# Editing a minibinder against a glucose-specific phosphotransferase IIA component

The target is the glucose-specific phosphotransferase enzyme IIA component from Actinomycetes, or possibly one domain of it.

Target sequence: MAAAFTVLAPVSGVVRAMADVPDPVFGAELVGPGMAIDPSRDGVVVDAIAPIDGTIVKLHPHAFVITSDAAHSALVHLGLDTVQLGGAGFTLHAHEGDVVTAGDVVVSWDPAAVEAGGRSPICPVVALEGKPGCLTALVAVGETVRSGEALFEWN

Starting binder, 89 residues: EKEEREKYRKFIKKLIKIINKIIKRIFKLLKDDNGKEISSDEKELAESLEKRADKIERKIEEDEDDDEELVEILQRIKQQLILLFALLR

Predicted complex (target, then binder):
């Protein structure tokens, strides 16, 4: 019998439904189901952590993918349209191919600066290629989550 | 059966059109506001997937019998392109 697979919050903030993300790919869950986090804006650089154990298979300043096994890959996207910043305001603390443990810092960034620049700082956390109905939310929409707390179960 | 084969062929042509539209949007997103190329790894993958889709389009015109396998390949290509599109947001 398969055990539940837990995905941690990669940033602190207020939980939002994926459908409320103002982006047609994330909002329609085209790459998988998930939850979003509207990050805290204390005006300081904050860490985005690995939400699961695994290997970093894709790493950009604004987004990363960690694969634990053939069935579990998680995408963390830091803000929307943030690829256009070309890495400005983002600091990498890991490399593609690194093996990480859930909670390890991957990227540091400043959500308030992203918002001040006219971009949404919302962070989709996606269970890549997950089937509809495969997630159980562990934090309700509208509630606050701290980085490293369990966000949802997958399976 | 001839009817089922034609359903696969119509679906394959639709998938190829969708794939080509996604690829076009991806290439527009590969440059920042100053026209600088943002991601060369994603560009190389998008180009590889485009070539694979073009190859399948040519196979359809040659009336090959692997339609179900071609659908599966095109669906994997589409999923990979959607992920690339998400990474370029």
């Amino acid at each position: 019998m398969a055990a539940a697979f837990t995905v941690l919050a990669p940033v602190s903030g207020v939980v939002r439904a994926m459908a409320d993300v103002p982006d047609p790919v994330f909002g329609a869950e085209l790459v998988g189901p998930g939850m979003a986090i509207d990050p805290s804006r204390d005006g300081v650089v904050v860490d985005a952590i690995a939400p699961i154990d695994g290997t970093i298979v894709k790493l950009h300043p604004h987004a990363f993918v960690i694969t634990s096994d053939a069935a579990h890959s998680a995408l963390v996207h830091l803000g929307l349209d943030t690829v256009q910043l070309g890495g400005a305001g983002f600091t990498l603390h890991a490399h593609e191919g690194d093996v990480v443990t859930a909670g390890d810092v991957v990227v540091s960034w400043d959500p308030a600066a992203v918002e001040a620049g006219g971009r949404s700082p919302i962070c989709p956390v996606v269970a890549l290629e997950g089937k509809p109905g495969c997630l159980t939310a562990l934090v309700a929409v509208g509630e606050t989550v701290r980085s490293g707390e369990a966000l949802f179960e997958w399976n | 059966e001839k009817e089922e084969r034609e359903k696969y062929r119509k679906f394959i042509k639709k998938l190829i059109k969708i794939i080509n539209k996604i690829i076009k949007r991806i290439f527009k997103l590969l440059k920042d506001d100053n026209g600088k190329e943002i991601s060369s790894d994603e560009k190389e993958l998008a180009e590889s997937l485009e070539k694979r889709a073009d190859k399948i389009e040519r196979k359809i015109e040659e009336d090959e019998d692997d339609d179900e396998e071609l659908v599966e390949i095109l669906q994997r290509i589409k999923q990979q392109l959607i992920l690339l599109f998400a990474l370029l947001r």

Every structure and outcome here comes from a computational model, and none has been verified by measurement.

The binder meets the target mainly through helix 4 and its terminal loop. Binder I82, L83, F85 and A86 lie against hydrophobic target residues L30, V31, L128, V25 and F26, while L87 rests on target K58. The backbones of A86 and L87 hydrogen-bond to target H77 and H62. Binder R89 forms salt bridges with target D23 and D81, and backbone hydrogen bonds with D81 and T82. Nearby, binder R76 and Q79 meet target E129, and E42 on helix 3 reaches target K58 and H60.

Each trial edits the binder and is compared with the running best, initially this design.

## Trial 1: R76→Y, Q79→K, F85→H, A86→Q

Q: What do R76→Y, Q79→K, F85→H and A86→Q do along helix 4?

A: Predicted affinity is about the same, so the start remains the running best. Positions 76 and 79 let go of target E129, and H85 only grazes V25. Q86, however, adds a hydrogen bond to target D23 and contact with V25. The gains may offset the losses.

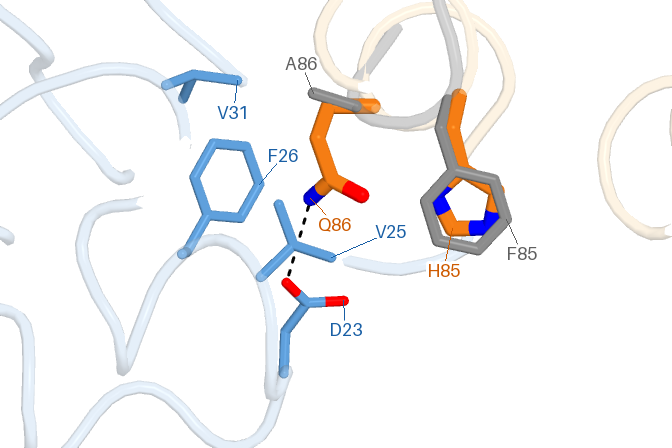
A86→Q and F85→H near target D23, V25, F26 and V31, with old side chains gray, new ones orange and target residues blue. The close-ups each come from a single predicted structure, whose polar contacts are dashed; a bond that most other predictions lack is treated as absent in the text.

## Trial 2: Q79→L

Q: How does the binder fare with Q79→L alone?

A: It is predicted to bind more weakly, and the edit is dropped. Glutamine lay against target E129, whereas leucine just brushes V31. The salt bridge from binder R76 to E129 also disappears, so in this pose leucine seems to give up polar contact for little return.

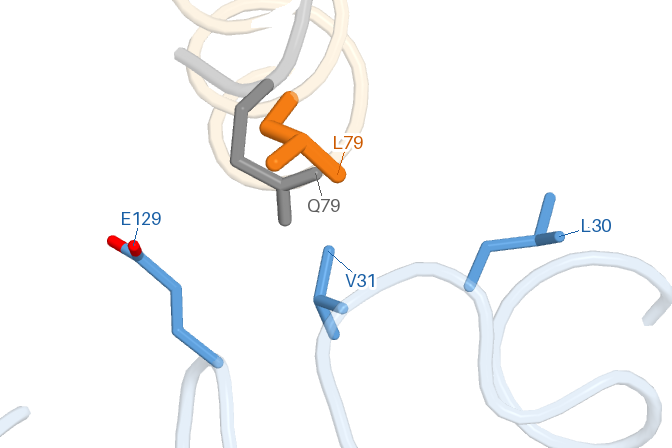
Q79→L beside target L30, V31 and E129.

## Trial 3: Q79→E, L88→A

Q: What follows from Q79→E with L88→A, both on helix 4?

A: By the model, the variant is far less likely to bind, and it is discarded. It cannot be placed reliably on the target. E79 may be repelled by target E129, while A88 shortens a side chain that only skimmed V83. Neither edit is tested alone.

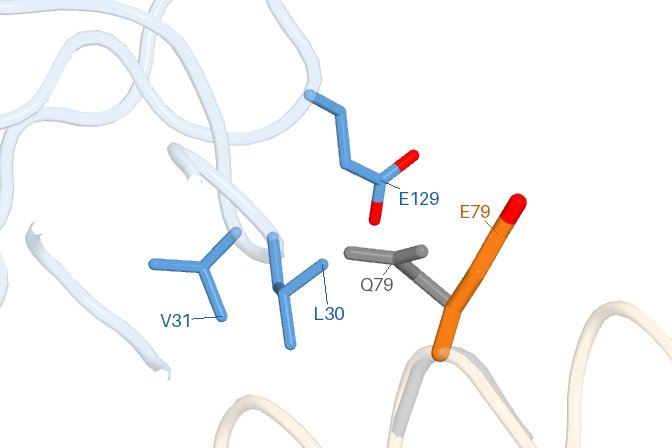
Q79→E, laid onto the earlier pose, with target L30, V31 and E129.

## Trial 4: R89→Y

Q: What happens when R89→Y changes the terminal residue?

A: The edit is predicted to destabilize the complex greatly and is not kept. Arginine paired with target D23 and D81; with tyrosine, no dependable pose emerges. The rigid ring may fit poorly where those salt bridges were, though this trial cannot separate shape from charge.

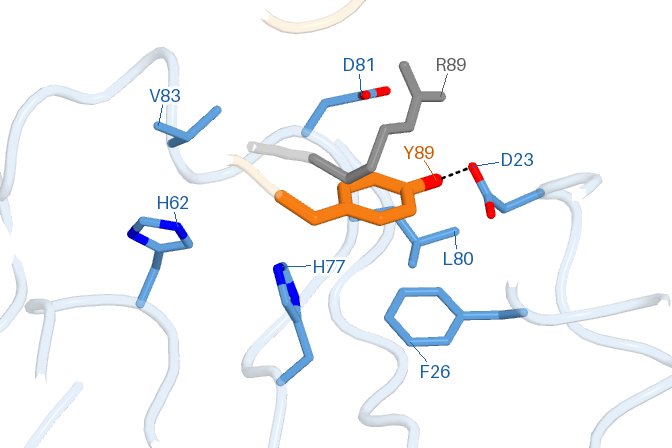
R89→Y amid target D23, F26, H77 and D81.

## Trial 5: I18→H, L83→I

Q: What comes of I18→H on helix 1 and L83→I on helix 4?

A: Predicted binding is stronger, and both edits enter the running best. Neither residue at 18 holds a contact. Where L83 met only target L128, I83 also reaches K58 and V65. The pose shifts: binder K78, Q79 and I82 engage target E129 as R76 leaves it, and E42 loses its bonds to K58 and H60. The branched isoleucine may seat the helix better, but it is not tested separately.

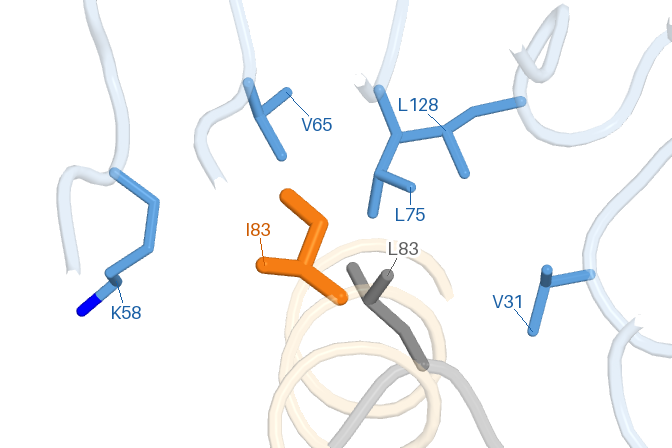
L83→I among target K58, V65, L75 and L128.

## Trial 6: K78→F, I82→K, A86→E, L87→A

Q: How does helix 4 respond to K78→F, I82→K, A86→E and L87→A?

A: Predicted affinity is much lower, and none is retained. The model finds no convincing arrangement. F78 cannot form lysine's salt bridge with target E129, K82 and E86 bring charges toward V31 and F26, and A87 is probably too short to cover K58, H60 and A63. Any of these could contribute.

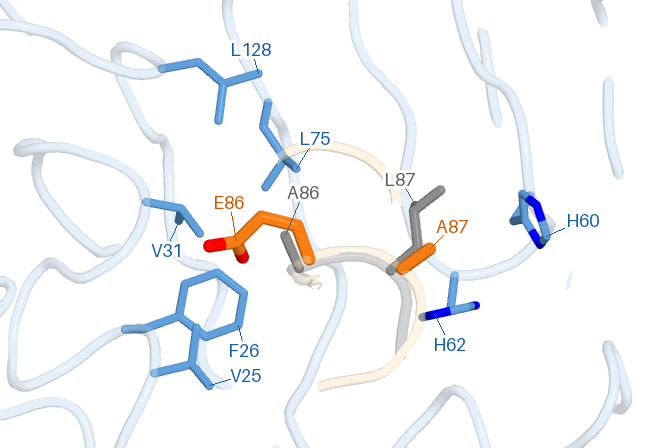
L87→A and A86→E, laid onto the earlier pose, near target F26, V31, H60 and H62.

## Trial 7: E42→Y, L88→F

Q: What is the effect of E42→Y on helix 3 with L88→F on helix 4?

A: Predicted binding is weaker, so the running best stands. Y42 lies against target H60 and V83, where glutamate only grazed H60, and F88 remains as marginal to V83 as leucine was. Binder K36 gains target Q84, while Q79 loses its hydrogen bond to E129. These mixed changes do not clearly explain the decline.

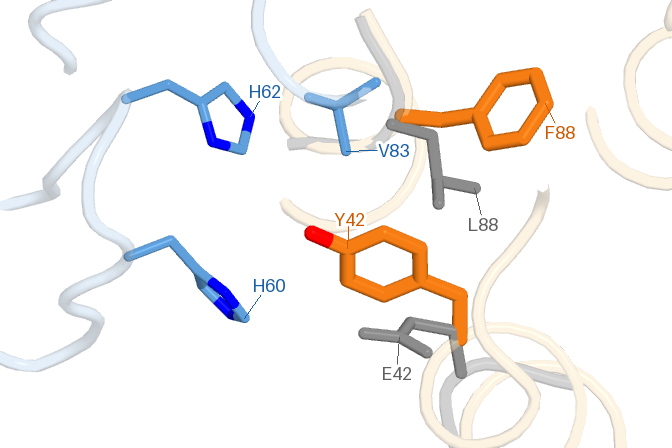
E42→Y and L88→F near target H60, H62 and V83.

## Trial 8: R25→W, I83→W, A86→Y, R89→F

Q: What do four aromatic edits, R25→W, I83→W, A86→Y and R89→F, produce?

A: The model makes this variant far less likely to bind, and it is set aside. Its placement is uncertain. Binder R25 had touched target L30, while I83, A86 and R89 sat in the heart of the interface. Large rings plausibly crowd those sites, although no single edit can be blamed.

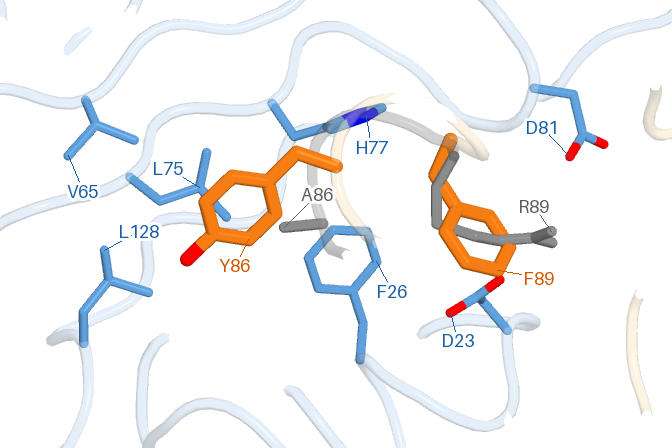
R89→F and A86→Y with target D23, F26, L75 and H77.

## Trial 9: I83→V, A86→I, L87→M, R89→N

Q: Where do I83→V, A86→I, L87→M and R89→N leave the binder's C-terminal end?

A: They are predicted to destabilize the complex and are dropped. V83 loses isoleucine's contacts, I86 trades target F26 and V31 for L75, and M87 only skims H60 and target V83. N89 hydrogen-bonds to target D23 but cannot form salt bridges. The pose shifts, bringing helix 1 against target L30 and V25 while K78 and Q79 lose their bonds to E129. Helix 4 appears less well seated.

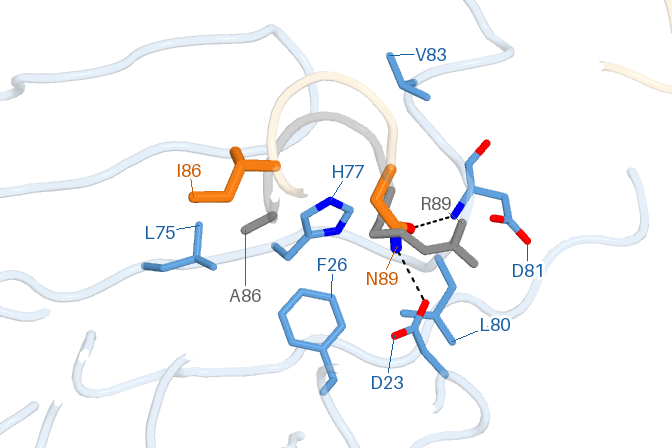
R89→N and A86→I near target D23, L75, H77 and D81.

## Trial 10: L87→M, R89→Y

Q: How does L87→M work alongside R89→Y?

A: The pair is predicted to bind more weakly and is not adopted. M87 keeps leucine's contacts and adds target F64, and binder E42 regains K58. Y89 retains backbone hydrogen bonds but lacks the salt bridges to target D23 and D81, while binder A86 loses F26 and V31. As in trial 4, the ring may fit poorly, though methionine's share is unknown.

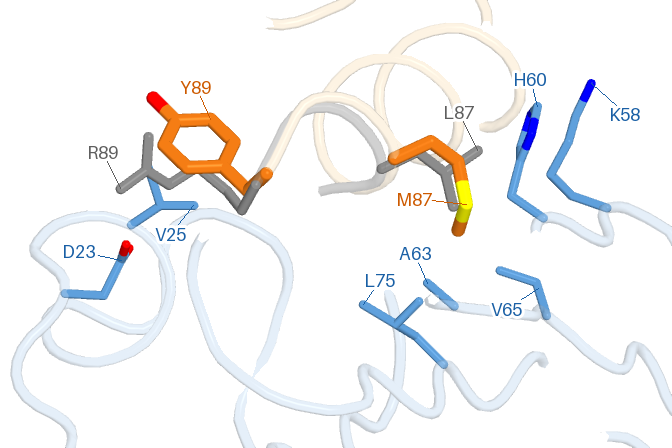
R89→Y and L87→M near target D23, V25, K58 and H60.

## Trial 11: F11→E

Q: What does F11→E do on helix 1?

A: Predicted affinity is essentially unchanged, and F11 stays. Neither side chain maintains contact with the target, which probably explains why such a large chemical change matters so little to the interface.

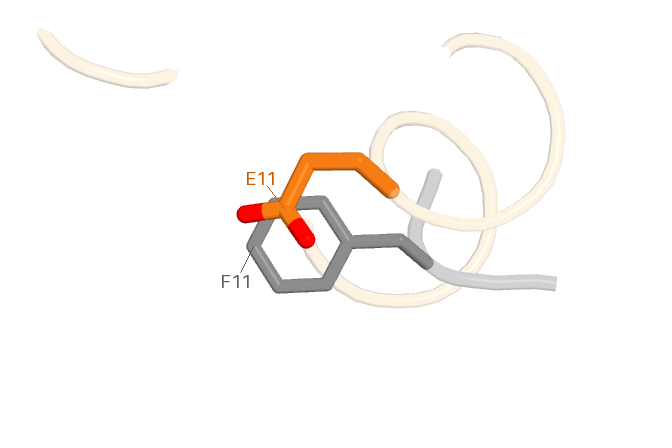
F11→E, with no target residue close enough to draw.

## Trial 12: I82→F

Q: What results from enlarging a helix 4 side chain with I82→F?

A: Predicted affinity is lower, so I82 remains. Phenylalanine keeps target V31 and gains L30 but leaves E129. Binder K78 and Q79 lose their bonds to E129, and I83 loses K58, although E42 recovers K58 and H60. The ring's bulk may disturb its neighbors' fit.

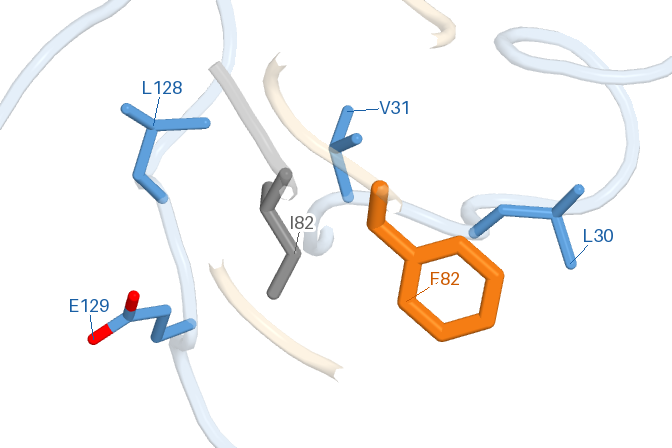
I82→F among target L30, V31, L128 and E129.

## Trial 13: R89→I

Q: What does R89→I do in the terminal loop?

A: It is predicted to stabilize the complex greatly and joins the running best. Isoleucine gives up the salt bridges to target D23 and D81 but preserves the backbone hydrogen bonds to D81 and T82, and nestles against D23, F26, H77 and L80. The pose shifts, bringing binder H18, K21 and I22 onto target L30, while I83 leaves V65 and L128.

Charge is therefore dispensable here. The site seems to prefer a compact hydrophobic group, consistent with the poorer results of variants carrying aromatic rings or polar asparagine.

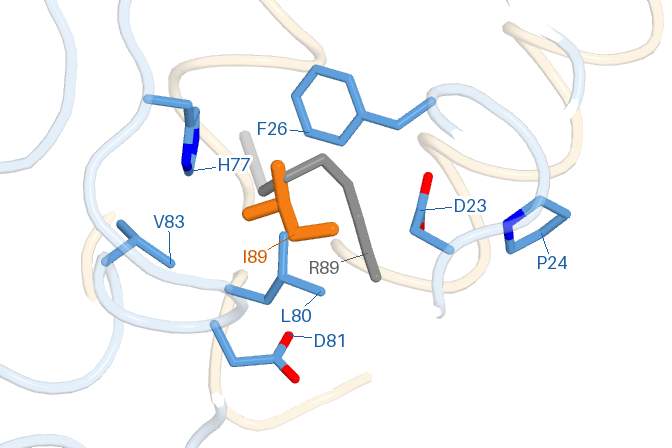
R89→I among target D23, F26, H77, L80 and D81.

## Trial 14: K28→Q, Q75→F, F85→L, L87→I

Q: What follows from K28→Q on helix 1 with Q75→F, F85→L and L87→I on helix 4?

A: This variant is predicted to bind more tightly and becomes the running best. Q28 and F75 make no lasting target contact. L85 keeps target V25 but releases D23 and F26, while I87 adds K58 to its contact with H60.

Binder E42 bonds again to target K58 and H60, and H18 hydrogen-bonds to the L30 backbone, a bond K78 loses. Binder R25 leaves D23 and P24. A better fit around K58 may help, but the credit belongs to the set.

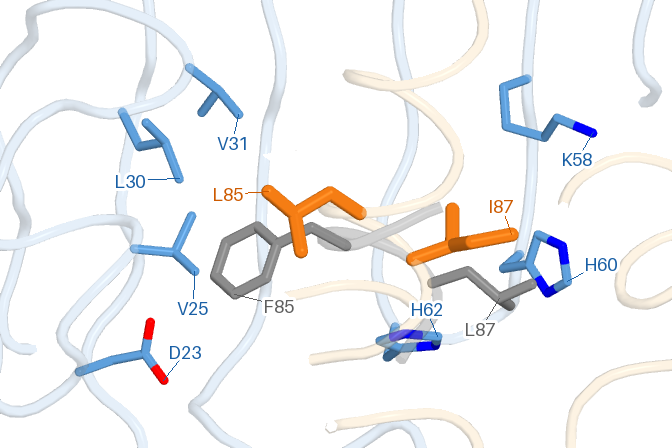
L87→I and F85→L near target V25, K58, H60 and H62.

## Trial 15: S40→A, I82→A

Q: How do S40→A on helix 3 and I82→A on helix 4 compare?

A: Predicted binding holds about level, and neither is carried forward. Position 40 stays clear of the target. A82 keeps target V31 but loses L128 and E129; elsewhere, binder Q79 gains a hydrogen bond to S73 and D33 leaves Q84. Position 82 seems to tolerate shrinking better than enlargement, though the backgrounds differ.

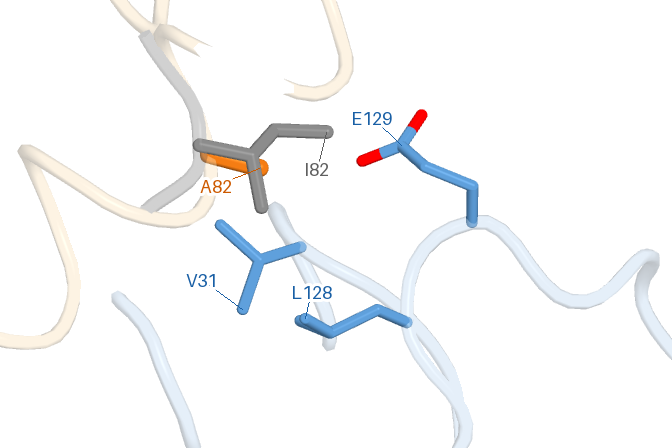
I82→A beside target V31, L128 and E129.

## Trial 16: Q79→L

Q: What does Q79→L do in the present design?

A: Predicted affinity hardly moves, and Q79 stays. Glutamine now only grazes target E129, whereas leucine rests against L128 and E129, and binder L85 gains L30. Unlike in trial 2, no salt bridge is lost, which may explain why the same edit is now tolerated.

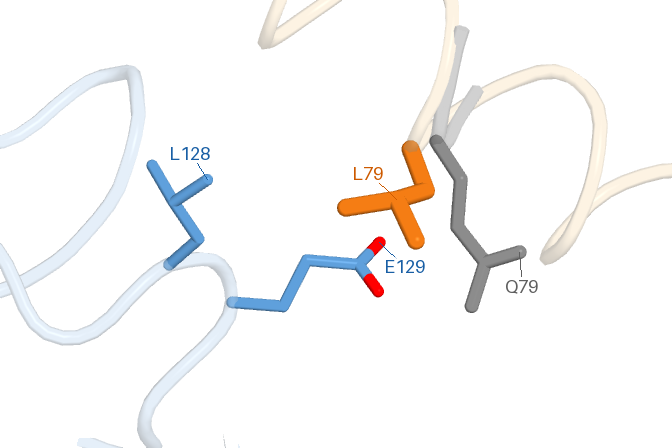
Q79→L beside target L128 and E129.

## Trial 17: K78→A

Q: What happens when K78→A shortens a helix 4 side chain?

A: The variant is less likely to bind, by the model, so K78 is retained. Lysine lay along target E129 and formed a salt bridge with it; alanine scarcely reaches it. Binder I83 gains L128, but D33 loses Q84 and N34 its hydrogen bond to D81. The missing charge pair is the likeliest cause.

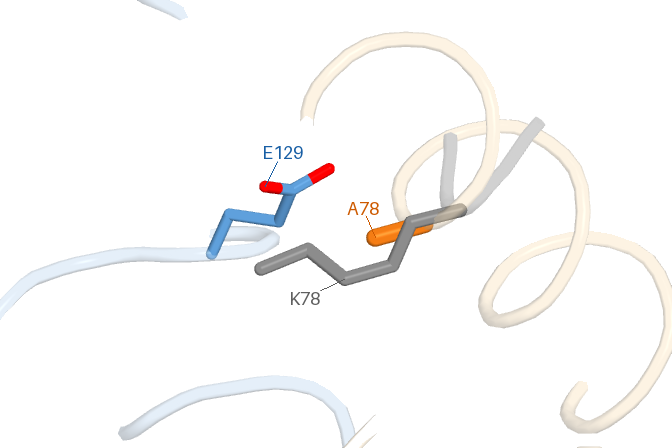
K78→A opposite target E129.

## Trial 18: K21→L

Q: What does K21→L do on helix 1?

A: Predicted binding weakens, and K21 stays. Both side chains rest on target L30, so leucine gains no new partner. Binder E42 loses its salt bridge to K58, but the local contacts do not explain the decline.

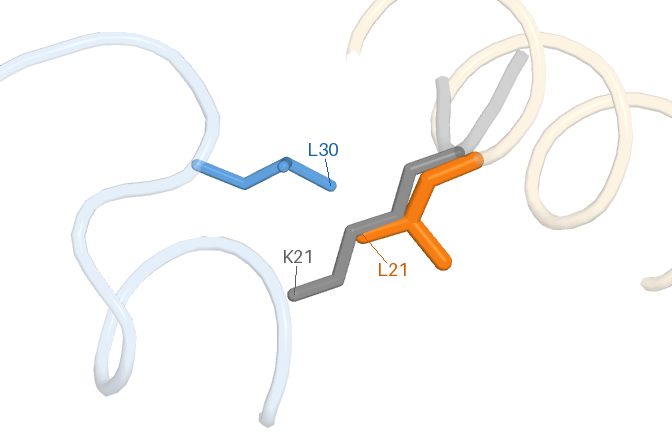
K21→L beside target L30.

## The final design

The overall best comes from trial 14. It carries I18→H, K28→Q, Q75→F, L83→I, F85→L, L87→I and R89→I, has a confidently modelled interface, and is predicted to bind far more tightly than the start.

Final sequence: EKEEREKYRKFIKKLIKHINKIIKRIFQLLKDDNGKEISSDEKELAESLEKRADKIERKIEEDEDDDEELVEILFRIKQQLIILLAILI

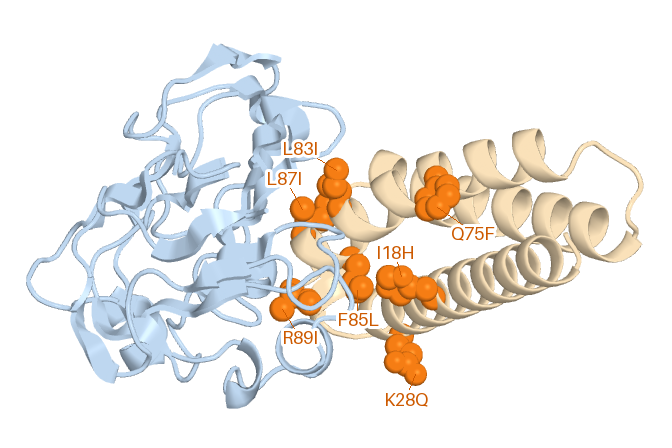
The final complex, with the target pale blue, the binder pale orange and side chains that differ from the start as orange spheres.

## What this target wants

The predictions favor compact hydrophobic side chains at the binder's C-terminal end. The clearest case is I89, against target F26 and H77. I83 and I87 beside target K58, and L85 on V25, also belong to improved designs, though each arrived with other edits. Small A86 rests on target L75. Backbone hydrogen bonds from 86, 87 and 89 to target H77, H62 and D81 through V83 appear to anchor this stretch.

Around it, the predictions favor positive K78 opposite target E129, and K21 over leucine beside L30. The best design also pairs negative E42 with target K58 and H60, sets H18 and I22 against L30, and lays helix 2 along V83 and Q84.

The predictions disfavor aromatic rings at 82 and 89 and, less certainly, bulk at 83 and 86, or acid at 79 near target E129. Added contacts alone do not ensure higher predicted affinity, and an edit's effect can change with the pose.